A nanobody against a cupin type-2 domain-containing protein

The nanobody covers a patch of β-strands and adjoining loops on its target, a cupin type-2 domain-containing protein. The patch mixes an arginine, glutamines and a glutamate with leucine and alanine side chains and exposed backbone. Every structure and outcome here is computed, and none has been measured.

Target sequence: MAIPHVTPGQAIDIRPSADDPDGARTVALFKSRDLEVMRLVLTAGKALPPHKVAHEITIQCISGALAVTTDAGRHQLQAGQLLYLDREAVHDVLALEDAMALVTVVLP

Starting nanobody sequence: QVQLVETGGGLVQPGGSLRLSCTASGFTIRNYVMTWYRQAPGKQRELVAVIAKDPSKTNYTDSVRGRFTISRDNTKNMVYLQMNSLKPEDTAVYYCNVHTTNSWGQGTQVTVSS

Predicted complex (target, then binder):
């Protein structure tokens, strides 16, 4: 599915909905010149393998809990918490509970 | 400094039971999801059980569901793993973890053998 384009200033709903065919899935919400924003959805026990992104990212936990592991340490990220990762930081993500997070990627 | 110390492991026959304890220091567990992992020889460390801040919310890997019970005592700063109906496949070093530290503790060895 192509990344949707959102008009600047247009609000989007990040919450899962029964009417949204992508509501229970990880999806890109939008990509602009400078930002890409994704909704990350993982069921308990699921993990993303270690990877890295060229620029800084933020991970904001919306519901549930995640473990984020980097070379510098491990962090439990719960609903209402946010962390950021520096450029090219290798990280993995494990869902400790059914979790949803907002991931913002800074683009070149 | 955060420390998690696991105790209660041992040698037990198939069908037996053990209760593991995890004593936390340097932080209070009350505000954290707590976990148990295990690592068998030659295998990757795997998540076994999870307990949320709400102690009634737990989750387990399929191979232990119905046999193992995770619990917590926030006033004693401890997490427990009750292991019933133990099988040889449960043989491993067991670790508790909070995912706010760079290191694993020494763990506690559980050996299930006849």
């Amino acid at each position: 599915m192509a990344i949707p384009h959102v008009t600047p200033g247009q609000a989007i709903d990040i919450r899962p909905s029964a009417d949204d065919p992508d509501g229970a899935r990880t999806v890109a919400l939008f990509k602009s010149r400078d930002l890409e924003v994704m909704r990350l959805v993982l069921t308990a026990g699921k993990a993303l393998p270690p990877h890295k992104v060229a620029h800084e990212i933020t991970i904001q936990c919306i519901s549930g809990a995640l473990a984020v592991t980097t070379d510098a340490g491990r962090h439990q990220l719960q609903a209402g918490q946010l962390l950021y990762l520096d450029r090219e930081a290798v990280h993995d993500v494990l869902a400790l509970e059914d979790a949803m997070a907002l991931v913002t990627v800074v683009l070149p | 400094q955060v420390q998690l110390v696991e105790t209660g492991g041992g040698l037990v026959q198939p069908g037996g039971s053990l209760r593991l304890s995890c004593t936390a220091s340097g932080f209070t567990i009350r505000n954290y999801v707590m976990t148990w992992y295990r690592q068998a020889p030659g295998k990757q460390r795997e998540l076994v059980a999870v307990i949320a801040k709400d102690p009634s919310k737990t989750n387990y890997t399929d191979s232990v569901r119905g046999r193992f019970t995770i619990s917590r005592d926030n006033t004693k700063n401890m997490v427990y793993l009750q292991m019933n109906s133990l099988k040889p496949e449960d043989t491993a070093v067991y670790y508790c973890n909070v995912h706010t530290t760079n290191s694993w503790g020494q763990g506690t060895q559980v050996t299930v053998s006849s």

Numbering runs sequentially along each chain and follows no antibody scheme. All swaps are in the binder. At the start, its CDR1 lies against target Gln76, Gln78, Leu96 and Glu97, its CDR2 reaches Gln78, and its CDR3 runs alongside the strand bearing Arg74 and Gln76.

1. Tyr32Glu/Thr101Asn is predicted to be damaging relative to the starting design. In CDR1, Tyr32 rests against target Gln76, while in CDR3 the backbone of Thr101 hydrogen-bonds to target Arg74. The mutant cannot be placed reliably, so its contacts are unknown. Trading a broad ring for a flexible acid may leave Gln76 less well covered, though either swap could be responsible.

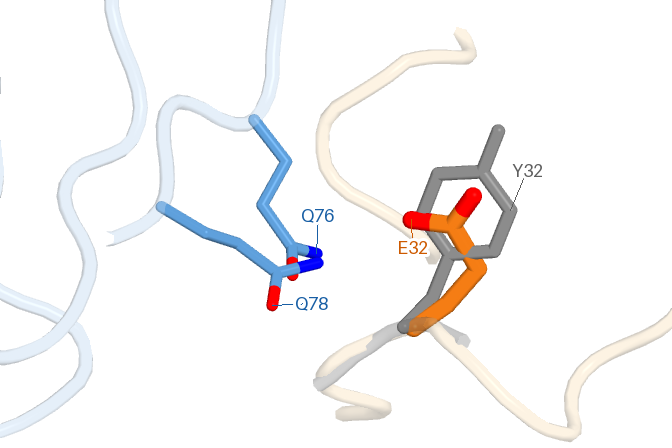
Tyr32Glu, laid onto the earlier design's pose near Gln76 and Gln78, with the old side chain gray, the new one orange and target residues blue. Each close-up shows one of several predicted models, with close polar atoms joined by dashes; only those that persist from model to model count as bonds in the text.

2. Asn97Ile/Asn102His is expected to be a weaker binder than the starting design. Both CDR3 asparagines make hydrogen bonds, Asn97 to target Arg74 and Asn102 to the backbone of target Ala72. Isoleucine has no polar group to offer, and histidine holds its own in a different geometry. That may explain the loss, but the mutant's position is too uncertain to tell.

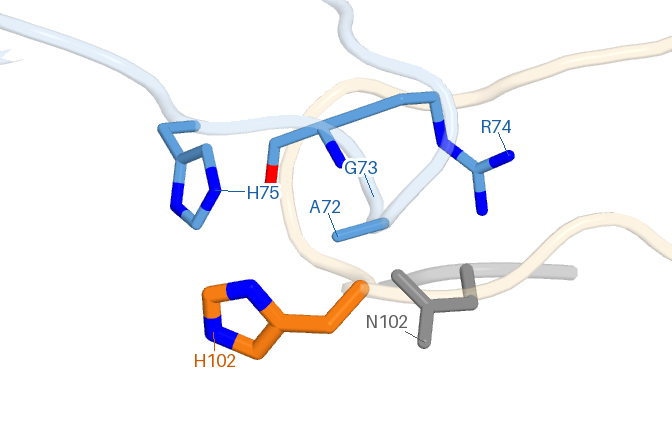
Asn102His beside target Ala72, Gly73, Arg74 and His75.

3. Val33Tyr/His99Glu/Thr100Gln is predicted to be highly advantageous and becomes the best design so far. In CDR1, Tyr33 keeps valine's backbone hydrogen bond to target Gln76 and its contacts with Gln76, Leu96 and Glu97. The larger side chain also reaches Ala65 and Gln78 and hydrogen-bonds to Glu97.

In CDR3, Glu99 preserves histidine's backbone pairing with Gln76 and its contacts with Ala67 and Leu96, and adds a salt bridge to target Arg74. Where Thr100 only grazes the target, the longer Gln100 lies against Gln76 and hydrogen-bonds to its backbone. Binder Lys57 also gains a salt bridge to Glu97. Fuller coverage and matched charges plausibly both contribute, but no single swap can be credited.

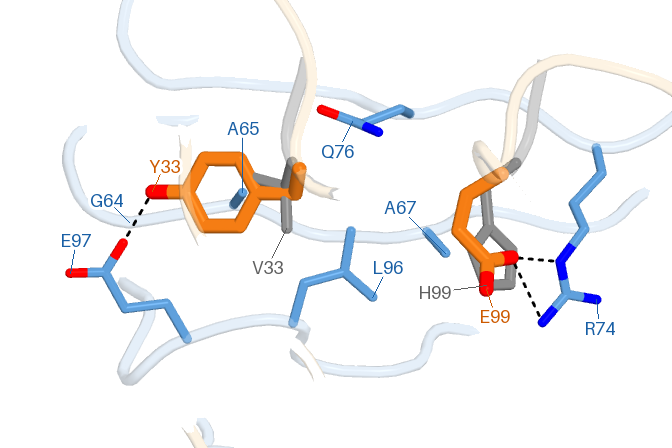
Val33Tyr and His99Glu among target Ala65, Ala67, Arg74, Gln76, Leu96 and Glu97.

4. With Asn59Trp/Gln100Asp/Asn102Val, predicted binding is much weaker than for the best design so far. Before the swaps, Asn59 in CDR2 touches target Ala44, Gln100 bonds to the Gln76 backbone, and Asn102 touches target Gly73. No dependable complex emerges for the mutant. Aspartate is shorter than glutamine and cannot ordinarily donate a hydrogen bond, valine removes a polar group, and tryptophan adds bulk. This mutant alone cannot separate those effects.

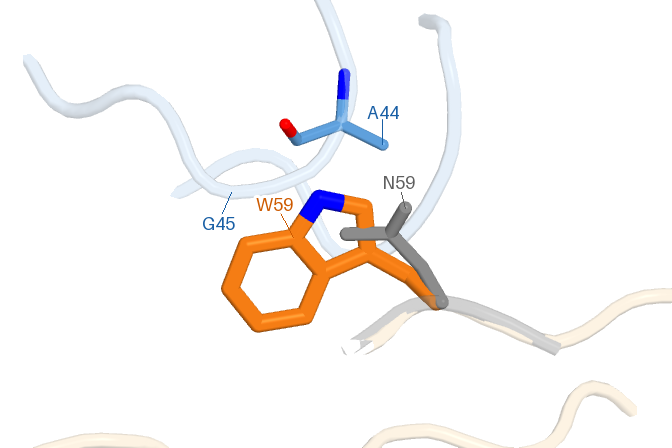
Asn59Trp, overlaid on the earlier design's pose next to target Ala44 and Gly45.

5. Tyr33Phe/Lys53Arg/Glu99Gly is predicted to be severely damaging. Phenylalanine lacks the hydroxyl that lets Tyr33 bond to target Glu97, and glycine has no side chain to pair with Arg74 or cover Ala67 and Leu96. In CDR2, arginine keeps the charge of Lys53 but alters the group that hydrogen-bonds to target Gln78. The mutant's placement is unresolved, so these are only likely costs.

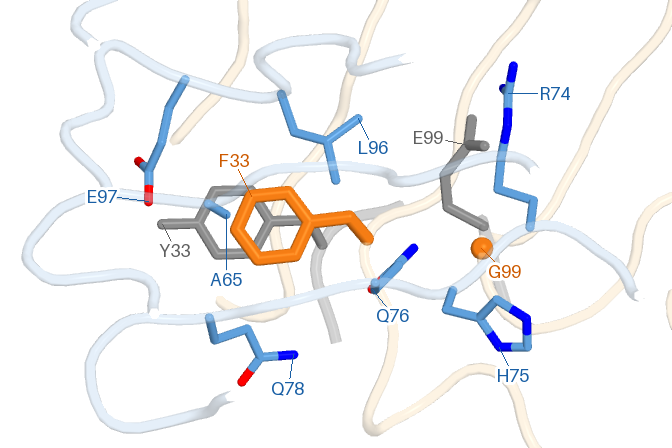
Tyr33Phe and Glu99Gly with target Ala65, Arg74, Gln76, Gln78, Leu96 and Glu97.

6. Asn31Asp/Tyr33Ala/Glu99His is expected to be a weaker binder. Asp31 in CDR1 keeps the backbone hydrogen bond to target Gln78. Ala33 keeps its own to Gln76, but of tyrosine's broad footprint retains only Leu96. His99 touches Ala67 and pairs with the backbone of target His75 and Gln76, without the Arg74 salt bridge.

Elsewhere, binder Tyr37 loses its bond to Arg74, Lys53 its close fit against Gln78, and Lys57 its salt bridge to Glu97. New contacts from binder Ala52 to Glu97, Asn59 to Ala44 and Asn97 to Arg74 apparently do not compensate. The backbone bonds at the swapped positions survive, which suggests that the loss comes from side-chain interactions.

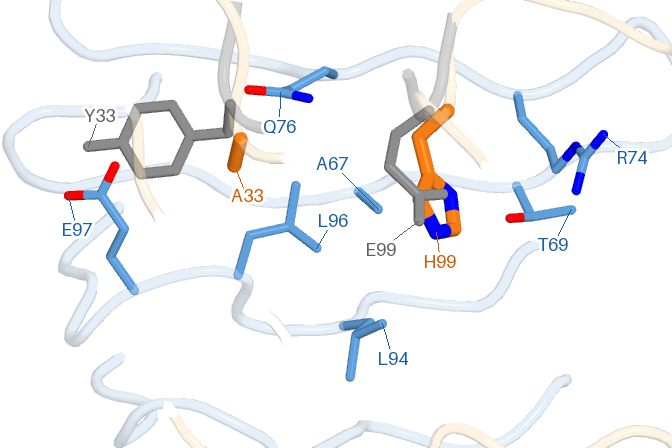
Glu99His and Tyr33Ala facing target Ala67, Arg74, Gln76, Leu96 and Glu97.

7. Asn31Ser/Asn59Trp is predicted to be advantageous and takes over as the best design so far. Ser31 makes the same backbone bond to target Gln78 as asparagine. Trp59 extends the contact from target Ala44 to Gly45 and hydrogen-bonds to the Ala44 backbone. A flat ring suits such small residues, which leave the backbone accessible, so tryptophan is the likelier contributor, although it is not tested alone. Its presence here also suggests that mutant 4 suffers from its CDR3 swaps.

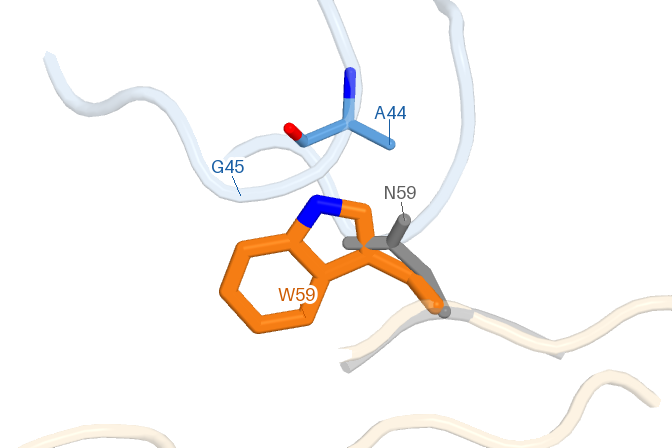
Asn59Trp against target Ala44 and Gly45.

8. A much weaker binder is expected from Tyr33Ala/Trp59Asn/Gln100Thr, compared with the new best design so far. The swaps remove the ring spanning target Ala65 to Glu97, the ring over Ala44 and Gly45, and the glutamine that reaches the Gln76 backbone. The mutant finds no convincing position. Each smaller residue appears in an earlier design that does dock, so the losses probably accumulate.

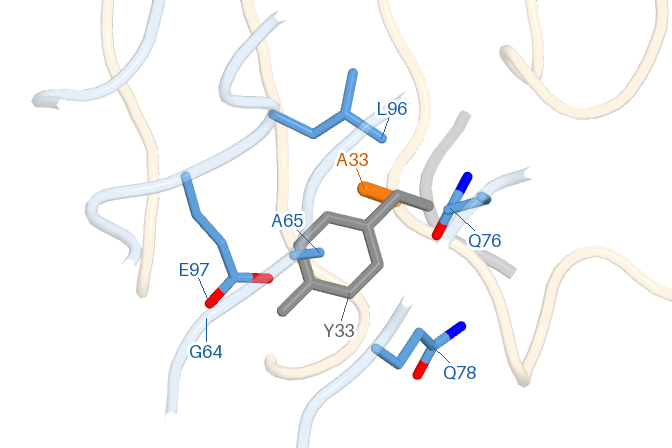
Tyr33Ala near target Ala65, Gln76, Gln78, Leu96 and Glu97.

9. Tyr32Trp/Thr35Ile/Thr101Asn is predicted to be very damaging. Tyr32 lies against target Gln76, whereas Thr35 in CDR1 only brushes Leu96 and Thr101 now only brushes Arg74. The complex cannot be modelled with confidence. Tryptophan may be too large beside Gln76, or the other swaps may disturb the binder's own shape. Like mutant 1, this one changes both Tyr32 and Thr101, so their roles remain entangled.

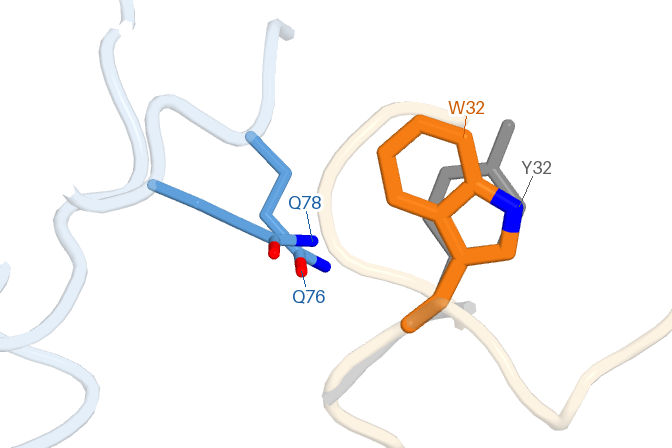
Tyr32Trp, superimposed on the earlier design's pose by target Gln76 and Gln78.

10. Predicted binding also drops sharply with Tyr32Phe/Tyr33Val/Thr101Arg. Phenylalanine keeps a ring for target Gln76, but valine gives up Tyr33's reach to Ala65 and Gln78 and its bond to Glu97. Arg101 brings a positive charge close to target Arg74. The mutant has no trustworthy placement. Since the starting design docks with Val33, charge repulsion or the missing Tyr32 hydroxyl may add to the cost.

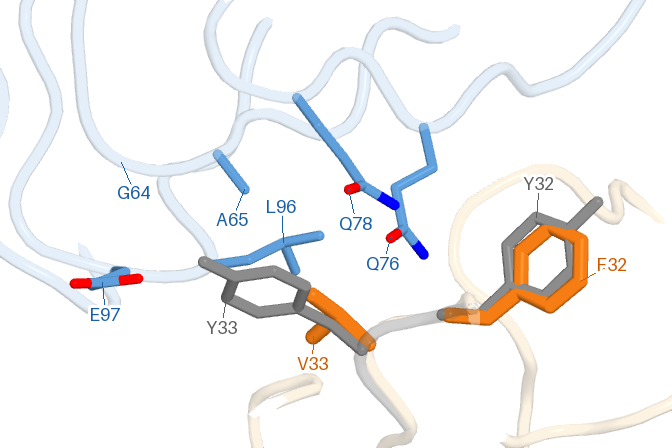
Tyr33Val and Tyr32Phe, laid onto the earlier design's pose near target Ala65, Gln76, Gln78, Leu96 and Glu97.

11. Tyr33Lys/Lys57Val/Gln100Asn is expected to be a far weaker binder. Lys33 could in principle pair with target Glu97, but its narrow chain is a poor substitute for a ring over Ala65 and Leu96. In CDR2, Val57 cannot form the existing salt bridge to Glu97, and Asn100 may fall short of the Gln76 backbone. These are inferences from the earlier contacts, as the mutant's own remain undetermined.

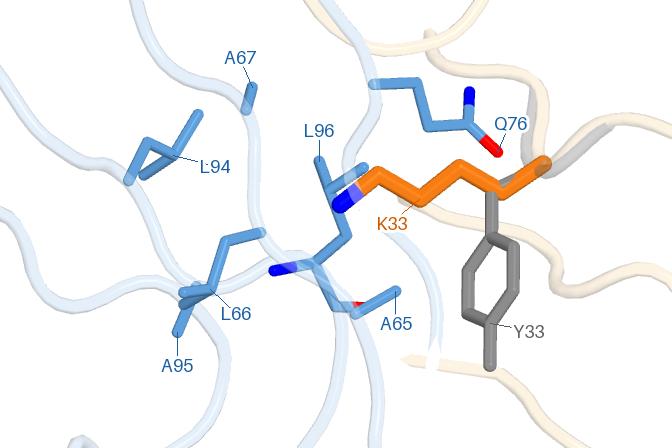
Tyr33Lys, overlaid on the earlier design's pose among target Ala65, Ala67, Gln76, Leu94 and Leu96.

12. Ser31Asp/Tyr33Trp/Asn97Arg is predicted to be strongly damaging. No reliable binding arrangement is found. Aspartate at position 31 keeps the backbone bond to target Gln78 in mutant 6, which makes it the least obvious cause. Tryptophan may crowd the space that Tyr33 fills between Gln76 and Leu96, and it has no hydroxyl for Glu97. Asn97 makes only glancing contact with target Arg74, but an arginine there could repel it.

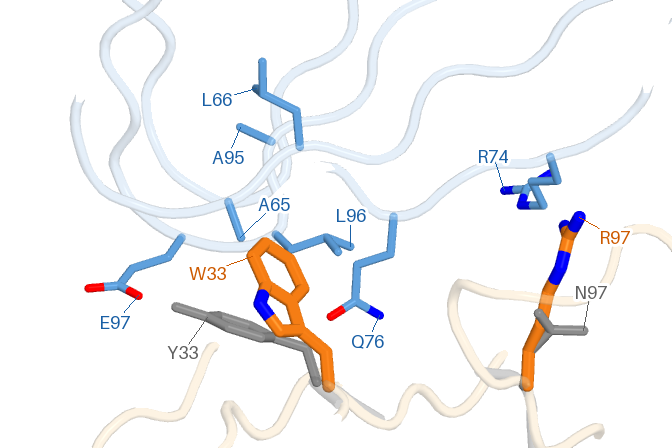
Tyr33Trp and Asn97Arg, superimposed on the earlier design's pose with target Ala65, Arg74, Gln76, Leu96 and Glu97.

13. For Tyr32Asn/Tyr33Phe/Glu99Leu, the prediction is again a much weaker binder. Asn32 removes the ring beside target Gln76, and Phe33 the hydroxyl facing Glu97. Leucine might still cover Ala67 and Leu96, but cannot replace Glu99's salt bridge to Arg74. The mutant's position is uncertain. As in mutant 5, Phe33 arrives together with the loss of Glu99, so the value of the hydroxyl alone is unknown.

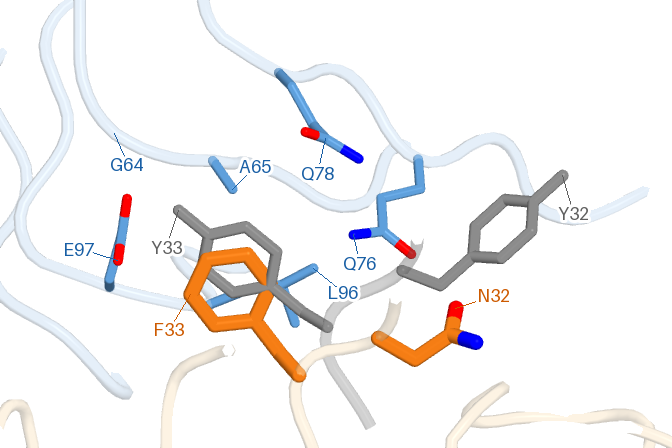
Tyr33Phe and Tyr32Asn beside target Ala65, Gln76, Gln78, Leu96 and Glu97.

14. Ser31His/Trp59Tyr is predicted to be tolerated, about level with the best design so far, which stays in place. His31 keeps the backbone bond to target Gln78. Tyr59 still covers Ala44 and Gly45 but lacks tryptophan's hydrogen bond to Ala44. Unless the swaps offset each other, aromatic coverage seems to matter more at position 59 than that bond.

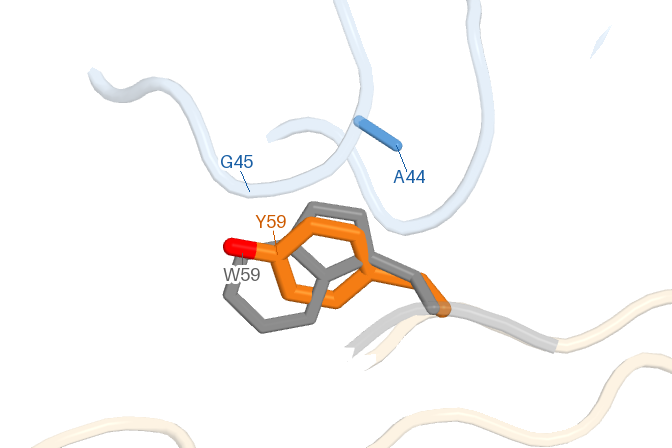
Trp59Tyr next to target Ala44 and Gly45.

15. Glu99Ile/Asn102Tyr is expected to bind far more weakly. Isoleucine removes the charge that pairs with target Arg74 and places a branched side chain where the backbone pairs with Gln76. Tyrosine adds considerable bulk where Asn102 meets target Gly73. Either could unsettle CDR3, and the mutant cannot be positioned well enough to distinguish them.

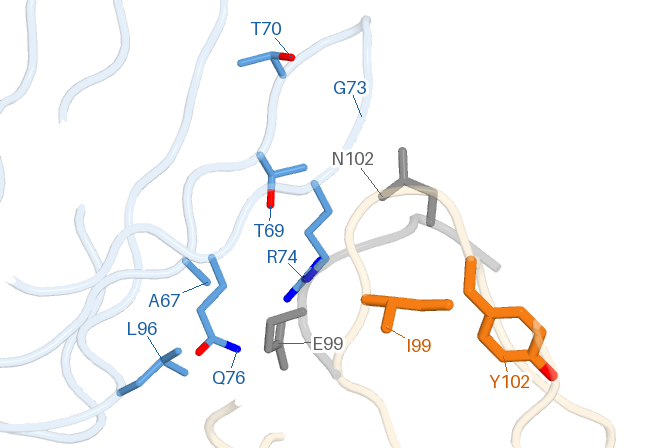
Glu99Ile and Asn102Tyr, laid onto the earlier design's pose near target Ala67, Gly73, Arg74, Gln76 and Leu96.

16. Val98Asn/Thr101Gly is predicted to be advantageous and becomes the best design so far. In CDR3, Asn98 keeps valine's backbone hydrogen bond to target Gln76. Gly101 forms a backbone-to-backbone hydrogen bond with Arg74, which threonine only skims. Glycine's flexibility may let the loop settle closer to the target strand, although a contribution from Asn98 cannot be excluded.

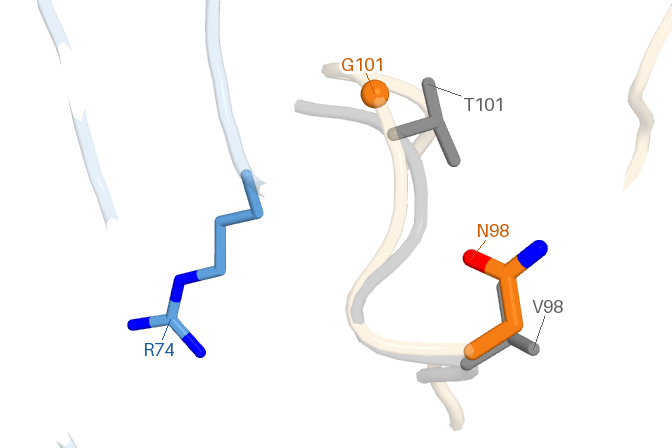
Thr101Gly and Val98Asn with target Arg74.

Mutant 16 is the best design overall and is expected to be a much stronger binder than the starting nanobody, with a confidently modelled interface. It carries Asn31Ser/Val33Tyr/Asn59Trp/Val98Asn/His99Glu/Thr100Gln/Thr101Gly.

Final nanobody sequence: QVQLVETGGGLVQPGGSLRLSCTASGFTIRSYYMTWYRQAPGKQRELVAVIAKDPSKTWYTDSVRGRFTISRDNTKNMVYLQMNSLKPEDTAVYYCNNEQGNSWGQGTQVTVSS

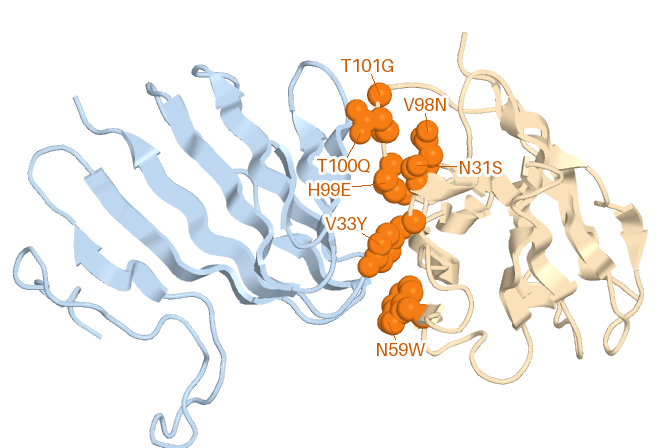
The whole final complex, with the target pale blue, the binder pale orange and the side chains that differ from the start as orange spheres.

For this target, the predictions favor a binder that follows the strand from Arg74 to Gln78 with backbone hydrogen bonds, supplied by binder positions 31, 33, 98, 99 and 101. Position 31 accepts varied side chains, while 101 does best with glycine, tested alongside Asn98. Gln100 adds a bond to the target's Gln76 backbone, and Asn102 one to that of Ala72.

The favored side chains match the target's charges and cover its exposed surface. Binder Glu99 pairs with Arg74, supported by a hydrogen bond from framework Tyr37, and Lys57 pairs with Glu97. Tyr33 spans Ala65, Gln76, Gln78 and Leu96 while bonding to Glu97, and tryptophan or tyrosine at 59 covers Ala44 and Gly45. Around these, binder Tyr32 meets Gln76, Lys53 bonds to Gln78, and the nonpolar Leu47 and Val50 rest against target Leu94 and Leu96.

The predictions disfavor replacing either CDR1 tyrosine, removing the acid at 99, shortening Gln100, putting bulky or nonpolar residues at 102, and placing arginine near target Arg74. Each of these cautions comes from mutants with several swaps, so it is firmer for the combination than for any single residue.